# Tuning a minibinder against a Cytophagales phosphatase-domain protein

The target is a serine/threonine specific protein phosphatases domain-containing protein from Cytophagales.

Target sequence: MNKHYFIIGDVHGCLKTFQELVHRYWNKDKEILIQLGDLIDRGAYSPQTIQYCMDLEVTYPGLTLFLKGNHEQMLLDYYDNIASSWWNNGGRETIIQFESANLDIKDYLPWIRKNRLLYENRNIFVSHAGWSHNAKGIPDDRHPNGLLWNRSKLKNLGKLQVIGHTPLTSGIPSYNPESNSLNIDTGAYKGICLSGIKIDVNGKILQHCSVPSMIEDLIESN

Starting binder sequence: DDDDDDDDPNLTPRQRELRRLYRALQELSKQYTTLEEQVAFAKFAKAIAELMRDNGFKFYRDR

The predicted pose of the binder on its target:
């Protein structure tokens, strides 16, 4: 039997929402789970979101794939002493969350580094920010039009692109027919929802999945 | 366990009721399966979250 894909948008530390989406919709017998990056920053549970992904890999070997988002790369750059805007894009709160949990963020860097920039086959191309119309060859992971950062027009690759990165305040995934692309970032950290999409081996969209953001992911405890 | 929501001594009664309303919507949403229904619940929950912000809840997105 051919496996399908269950592709999940930006999580941003919304662990409870992410767990609910996965528990409600992921069919482990038929589907490879692909999460397209931005696991951390902004929501309440960035460290625990990383740990949950690591636990999924151990529990379901070969059935999960975690892509890198720009927030993961900013974190890596920060710890590599490369200029990074991470601190002001949620990184300060993420550091506090690790400290409050008595966890050393450096223990998590190896897992974050191995997250892939993309997944593709004959029928789909999955990346955090998509293949830019203006890309000149293999995308650079720090380039503003690269697979981690792009917010500009996407190239039509002759197959479906699935992306996140730019939140859709409508709460509805958005298809662009010119680039044959689908954005599934529905702004979980903004208090909207977390979206997933089920796709068959041929790139046919089988189902749109959604869970409203859980309040525990959005608010601080005093 | 229902009284986990009531354990925060720093919440006013109004704040507790807004949080309970939000959670009740989320729990109710589990009984419905279509995308249209989930999007409707998300919009309603978002409106309640804005009231919670106006009533003193600190949101991580505002940091």
């Amino acid at each position: 039997m051919n496996k399908h894909y269950f592709i999940i948008g930006d999580v941003h530390g919304c662990l409870k929402t992410f767990q609910e989406l996965v528990h409600r919709y992921w069919n482990k017998d038929k589907e490879i789970l692909i999460q397209l990056g931005d696991l951390i920053d902004r929501g309440a549970y960035s460290p625990q979101t990383i740990q949950y992904c690591m636990d999924l890999e151990v529990t379901y070997p070969g059935l999960t794939l975690f892509l890198k988002g720009n927030h993961e790369q900013m974190l890596l750059d920060y710890y590599d002493n490369i200029a990074s805007s991470w601190w002001n894009n949620g990184g300060r709160e993420t550091i506090i969350q690790f400290e409050s949990a008595n966890l050393d963020i450096k223990d998590y860097l190896p897992w974050i580094r191995k997250n892939r920039l993309l997944y593709e086959n004959r029928n789909i191309f999955v990346s955090h920010a998509g293949w830019s119309h203006n890309a000149k060859g293999i995308p650079d992971d720090r380039h503003p039009n690269g697979l981690l950062w792009n917010r500009s027009k996407l190239k039509n690759l002759g197959k479906l692109q699935v992306i996140g990165h730019t939140p859709l305040t409508s709460g509805i995934p958005s298809y662009n027919p010119e680039s044959n692309s689908l954005n599934i970032d529905t702004g979980a950290y903004k208090g909207i929802c977390l979206s997933g999409i089920k796709i068959d081996v041929n790139g046919k969209i089988l189902q749109h999945c959604s869970v409203p953001s859980m309040i525990e992911d959005l608010i601080e405890s005093n | 366990d229902d009284d986990d929501d009531d354990d925060d001594p720093n919440l006013t009664p109004r704040q507790r009721e807004l949080r309970r309303l939000y959670r009740a919507l989320q729990e109710l949403s589990k009984q419905y399966t279509t995308l249209e229904e989930q999007v409707a619940f998300a919009k309603f929950a978002k409106a309640i979250a804005e009231l919670m912000r106006d009533n003193g809840f600190k949101f991580y997105r505002d940091r």

Every structure and binding outcome here is predicted by computer, and none is measured.

## 1. Arg23→His and Phe59→Tyr

In the starting binder, Arg23 on the first helix forms a salt bridge with the target's Glu216, while loop residue Phe59 rests against target Ile215, Leu218 and Ile219. Changing both is predicted to impair binding severely, so the starting design stays.

The mutant has no reliable modelled position on the target. Losing the charge pair could be responsible, as could pushing a hydroxyl into a hydrophobic patch.

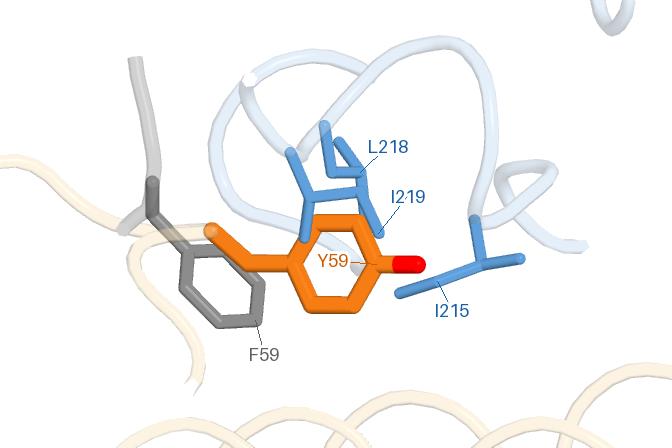
Phe59→Tyr overlaid on the earlier pose, with the old side chain gray, the new one orange, and target Ile215, Leu218 and Ile219 blue. In every panel, a dashed line is a polar contact in that particular model; some don't hold up in repeat predictions, and the text doesn't count them.

## 2. Gln26→Met and Lys58→Ala

The binder's Gln26, on the first helix, hydrogen-bonds to the target backbone at Pro212, Ser213 and Ile215 and touches Met214. Its loop residue Lys58 pairs backbone to backbone with target Glu220. This mutant comes out far behind in the prediction and is dropped.

No dependable complex emerges. Methionine cannot reproduce glutamine's side-chain hydrogen bonds, but trimming Lys58 may matter too.

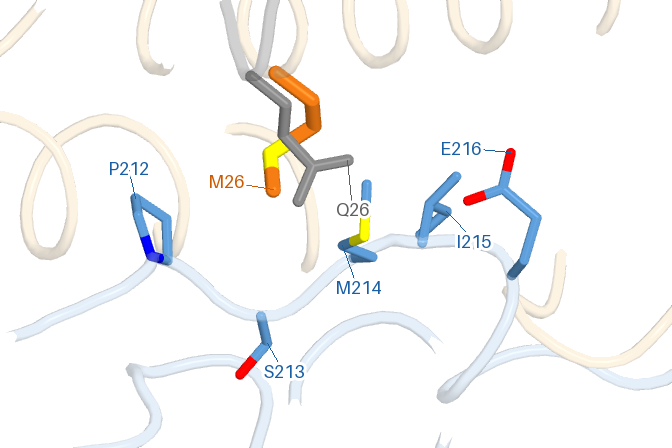
Gln26→Met overlaid on the earlier pose, beside target Pro212 through Glu216.

## 3. Arg63→Ala

The binder's last residue, Arg63, forms salt bridges with target Glu93 and Glu220, although it also sits near the target's positive Arg92. The alanine mutant is predicted to bind worse, so arginine stays.

Ala63 makes no lasting contact. The lost salt bridges apparently outweigh both the relief from repulsion and a new bridge between binder Lys30 and target Glu20.

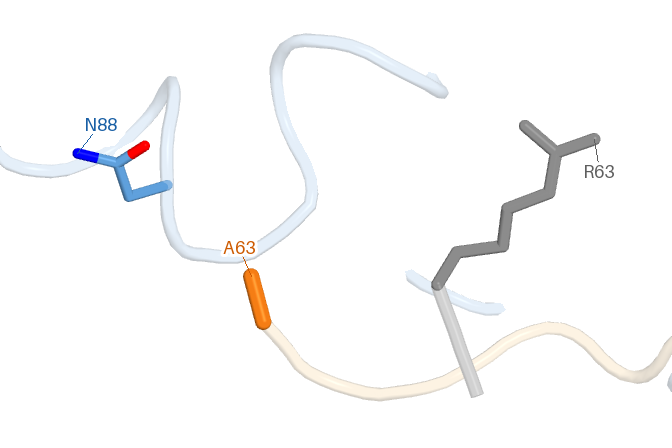
Arg63→Ala near target Asn88, with the old binder overlaid on the new pose.

## 4. Tyr22→His, Arg53→Lys and Phe59→Leu

Tyr22, on the binder's first helix, hydrogen-bonds to the backbone of target Ser213 and touches Met214 and Ile215. Arg53, on the second helix, has no stable contact, and Phe59 lies on the target's hydrophobic patch. Together the changes are predicted to improve binding, giving a new best design so far.

His22 still meets target Met214 and Ile215, and Leu59 meets Leu218 and Ile219. Binder Ser29 now reaches target Pro212, and binder Lys30 reaches Glu20 and Arg24, although the hydrogen bonds to target Ser213 disappear. Smaller side chains may let the first helix settle differently, but no single change can take the credit.

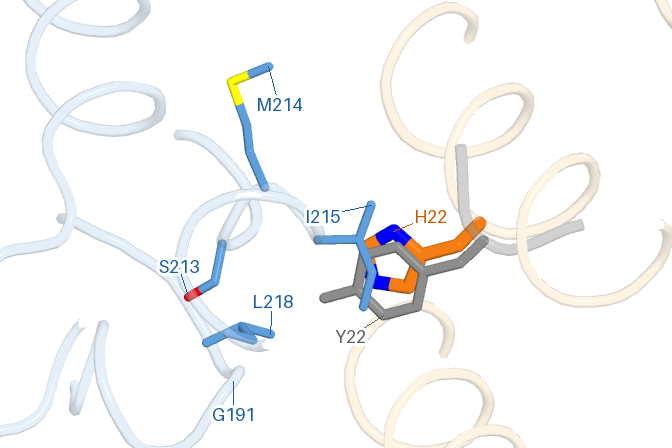
Tyr22→His beside target Ser213, Met214 and Ile215.

## 5. Ala42→Trp, Ala49→Tyr and Tyr60→Leu

On the binder's second helix, Ala42 sits against target Ile192 and Cys193, and Ala49 grazes Ile215 and Leu218. The binder's loop residue Tyr60 contacts target Gly43, Ala44, Ile219 and Glu220, with a backbone hydrogen bond to Leu218. This mutant is expected to be a much weaker binder and is discarded.

Its placement is uncertain. Large rings may crowd the helix away from the target, while leucine may cover less surface than Tyr60.

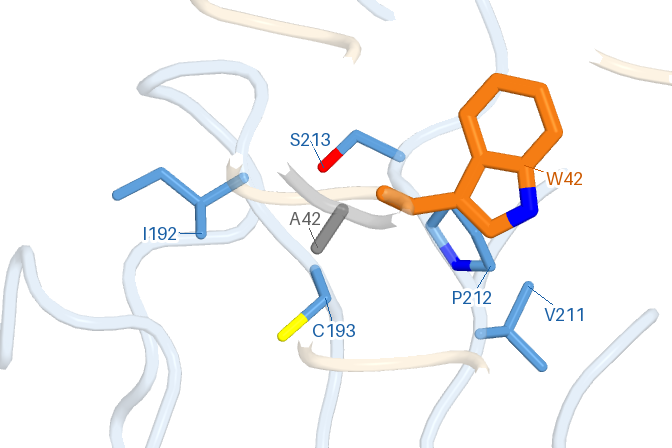
Ala42→Trp overlaid on the earlier pose, near target Ile192, Cys193 and Pro212.

## 6. Arg19→Leu

Arg19, on the binder's first helix, has no consistent partner on the target. With leucine there, the mutant comes out ahead in the prediction and becomes the best design so far.

Leu19 lies against target Ile215. The likely benefit is a wider hydrophobic contact, since leucine suits this nonpolar neighbour better than a charged side chain does.

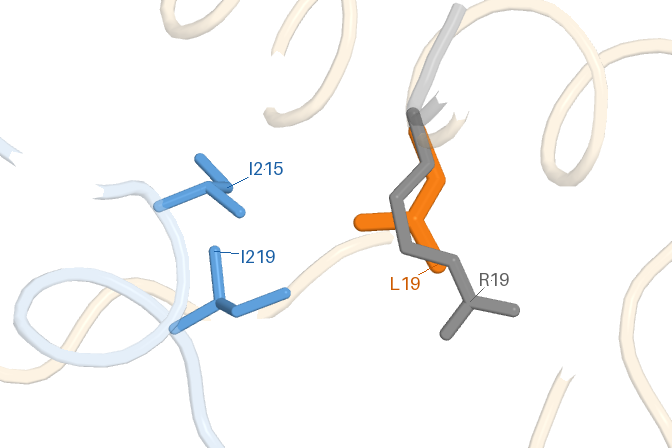
Arg19→Leu beside target Ile215 and Ile219.

## 7. Gln26→Ile

Binder Gln26 now rests on target Pro212 and Met214. Isoleucine leaves predicted binding about the same and is not adopted.

Ile26 keeps only the Pro212 contact, and binder Ala42 loses touch with target Ile192. Glutamine's amide seems dispensable here, perhaps because its original hydrogen bonds are already absent.

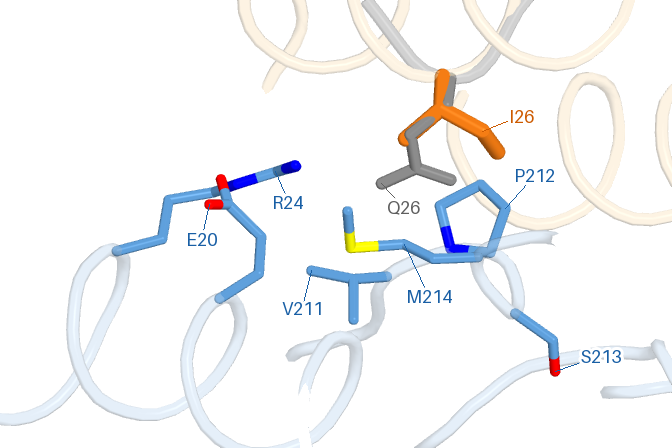
Gln26→Ile near target Pro212, Ser213 and Met214.

## 8. Ala42→Leu

Binder Ala42 nestles among target Ile192, Cys193 and Pro212. Leucine is predicted to impair binding greatly, so alanine remains.

The mutant finds no convincing bound arrangement. This lone change suggests a size limit: the surroundings are nonpolar, but a space that fits a methyl group probably cannot hold leucine.

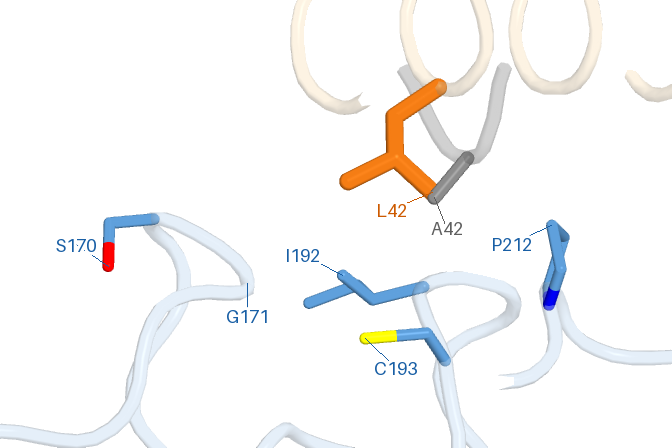
Ala42→Leu among target Ile192, Cys193 and Pro212.

## 9. His22→Tyr, Ser29→Arg and Gln38→Ser

On the binder's first helix, His22 touches target Met214 and Ile215, and Ser29 touches Pro212. On the second, Gln38 meets target Ser210. The prediction puts this mutant far behind, and it is set aside.

There are no trustworthy contacts to inspect. Tyr22 is accommodated in the starting complex, so suspicion leans toward the bulky Arg29 or the shortened Ser38, though neither is tested alone.

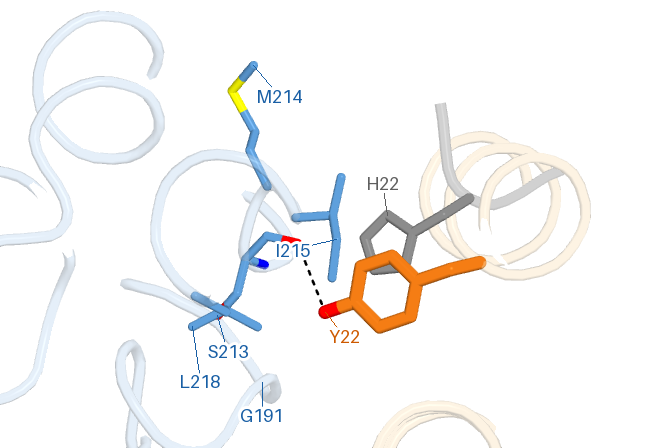
His22→Tyr near target Ser213, Met214 and Ile215.

## 10. Arg23→Tyr, Gln26→Ile and Arg61→Glu

Binder Arg23 pairs with target Glu216, and binder Gln26 contacts Pro212 and Met214. Arg61, in the binder's tail, leans on target Tyr189 and hydrogen-bonds to the Lys190 backbone. The mutant is predicted to bind far worse and is not kept.

It cannot be placed with confidence. Since Gln26→Ile alone makes little difference, the arginine changes are the likelier cause: one removes a salt bridge, and the other reverses a charge.

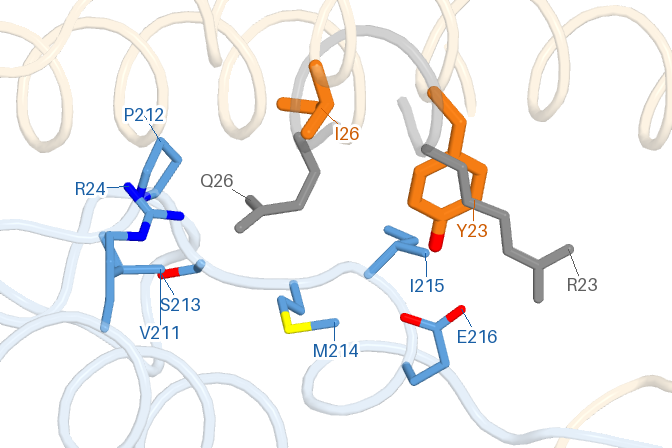
Arg23→Tyr and Gln26→Ile overlaid on the earlier pose, near target Pro212, Met214 and Glu216.

## 11. Phe41→Trp, Lys46→Leu and Leu59→Ile

On the binder's second helix, Phe41 brushes target Pro212, while Lys46 hydrogen-bonds to the target's Lys190 backbone and lies along Gly191 and Ile192. Binder Leu59 touches target Ile219. A much weaker binder is expected from these changes, and none carries forward.

Trp41 has no persistent contact, Ile59 still meets target Ile219, and Leu46 retains only Gly191. Binder Ala42 also loses target Ile192. The lost lysine contacts are a plausible cause, though the other changes may contribute.

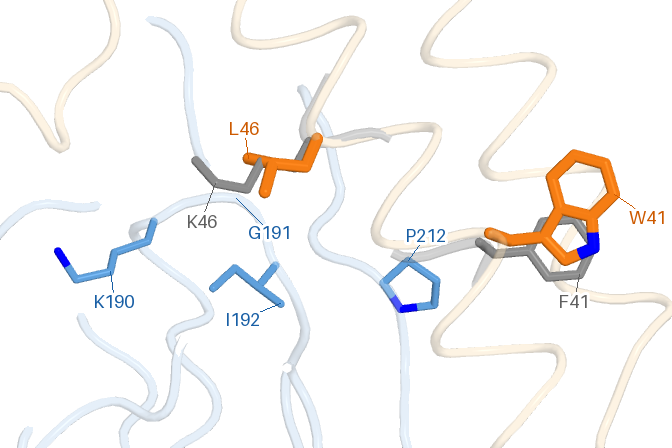
Lys46→Leu and Phe41→Trp with target Lys190, Gly191, Ile192 and Pro212.

## 12. Phe41→Ile

This time binder Phe41, with its glancing contact to target Pro212, changes alone. The prediction is roughly level, so phenylalanine stays.

Ile41 also just skims Pro212, while binder Gln26 loses its contact with that proline. The aromatic ring probably adds little to the interface.

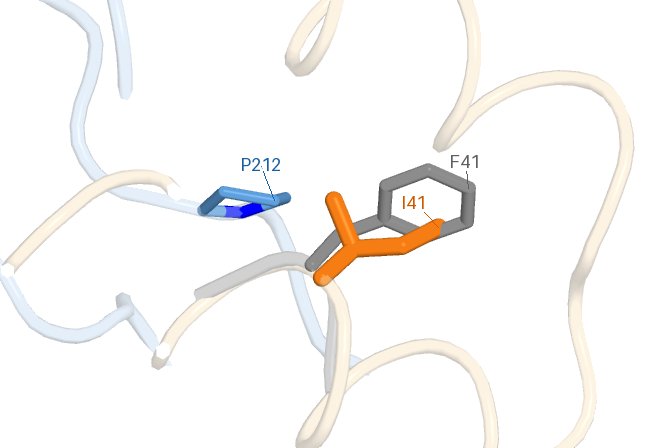
Phe41→Ile beside target Pro212.

## 13. Asp8→Tyr and Lys43→Ile

Asp8, in the binder's opening loop, hydrogen-bonds to target Asn222. Lys43, on the second helix, only just reaches target Ser170. This mutant is predicted to bind better and takes over as the best design so far.

Tyr8 rests on target Ile219 and Ser221, Ile43 has no regular partner, and binder Leu35 loses contact with target His208. The ring's new packing is a reasonable explanation, but its effect cannot be separated from that of Ile43.

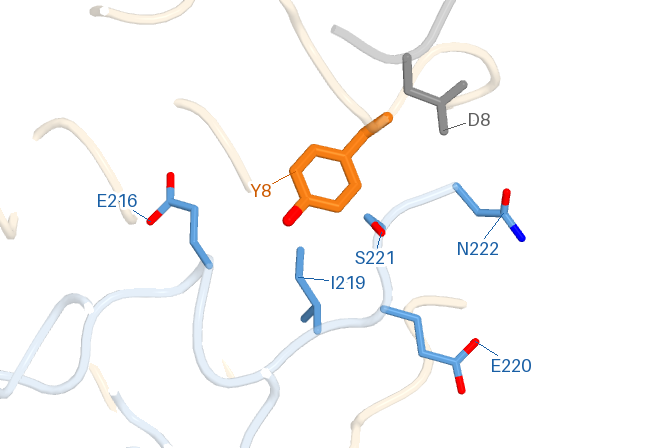
Asp8→Tyr near target Ile219, Ser221 and Asn222.

## 14. Lys30→Arg

Lys30, on the binder's first helix, now touches only target Arg24. Predicted binding is essentially unchanged with arginine, so lysine is retained.

Arg30 forms a salt bridge with target Glu20, and binder Leu35 regains target His208. However, the new side chain's positive charge lies close to that of target Arg24, which may cancel the gains.

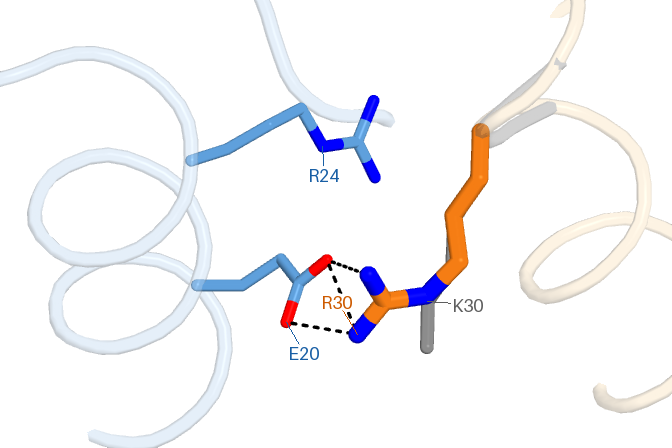
Lys30→Arg with target Glu20 and Arg24.

## 15. Gln26→Phe and Ala42→Val

Binder Gln26 contacts target Pro212 and Met214, and binder Ala42 contacts Ile192 and Cys193. The mutant comes out behind in the prediction, and neither change is kept.

Phe26 adds contacts with target Glu20 and Val211, and Val42 adds Pro212. Binder Gln38 trades packing for a hydrogen bond with target Ser210. Meanwhile, binder Ser29 leaves Pro212, and binder Lys46 loses its hydrogen bond to target Lys190. The added bulk may displace neighbouring contacts, consistent with the other enlargements of Ala42, though either change could be responsible.

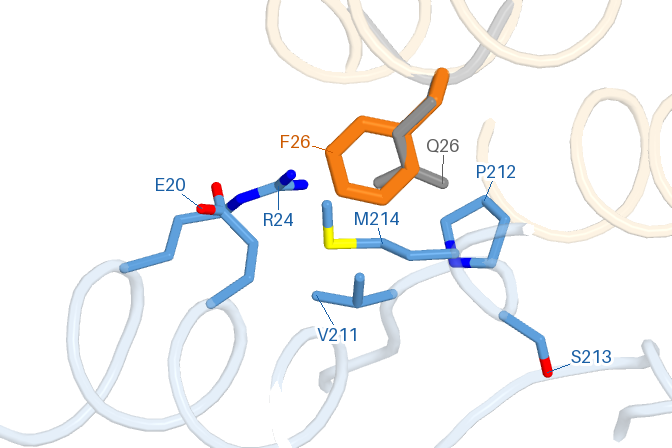
Gln26→Phe near target Glu20, Val211, Pro212 and Met214.

## The final design

The best design overall is mutant 13, which carries Asp8→Tyr, Arg19→Leu, Tyr22→His, Lys43→Ile, Arg53→Lys and Phe59→Leu. It is predicted to bind far better than the starting design, and its interface is modelled with confidence.

Final binder sequence: DDDDDDDYPNLTPRQRELLRLHRALQELSKQYTTLEEQVAFAIFAKAIAELMKDNGFKLYRDR

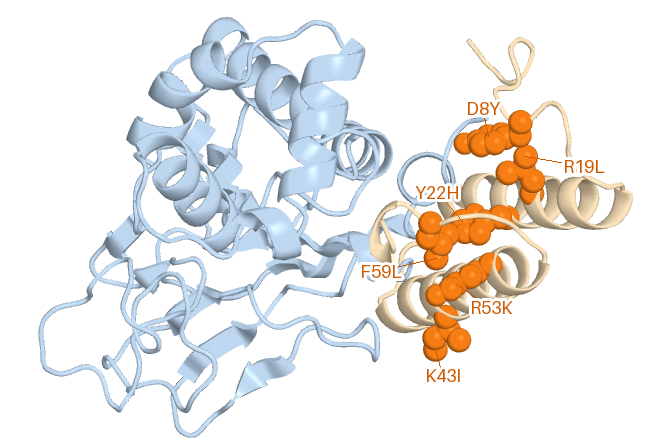
The final complex, with the target pale blue, the binder pale orange, and side chains that differ from the start as orange spheres.

## What this target wants from a binder

The predictions favor nonpolar cover for target Ile215 and Ile219. Leucine at binder position 19 is the clearest example. The binder's Tyr8, His22 and Leu59 also sit on this patch, alongside Met52 and Phe57, although those three each arrive with other changes.

Around the patch, they favor positive side chains facing the target's glutamates: binder Arg63 for Glu93 and Glu220, and probably binder Arg23 for Glu216. The binder's Lys46 and Arg61, which hydrogen-bond to the target's Lys190 backbone, also look worth keeping, as does its broadly packed Tyr60. The evidence for those comes only from combined changes.

Finally, the predictions favor a small residue at binder position 42, against target Ile192 and Cys193. Every mutant that enlarges this alanine is predicted to bind worse. Positions 26 and 41 each tolerate isoleucine, and position 30 tolerates arginine, without a clear gain. The main things to avoid are adding bulk at position 42 and stripping the positive side chain from position 63.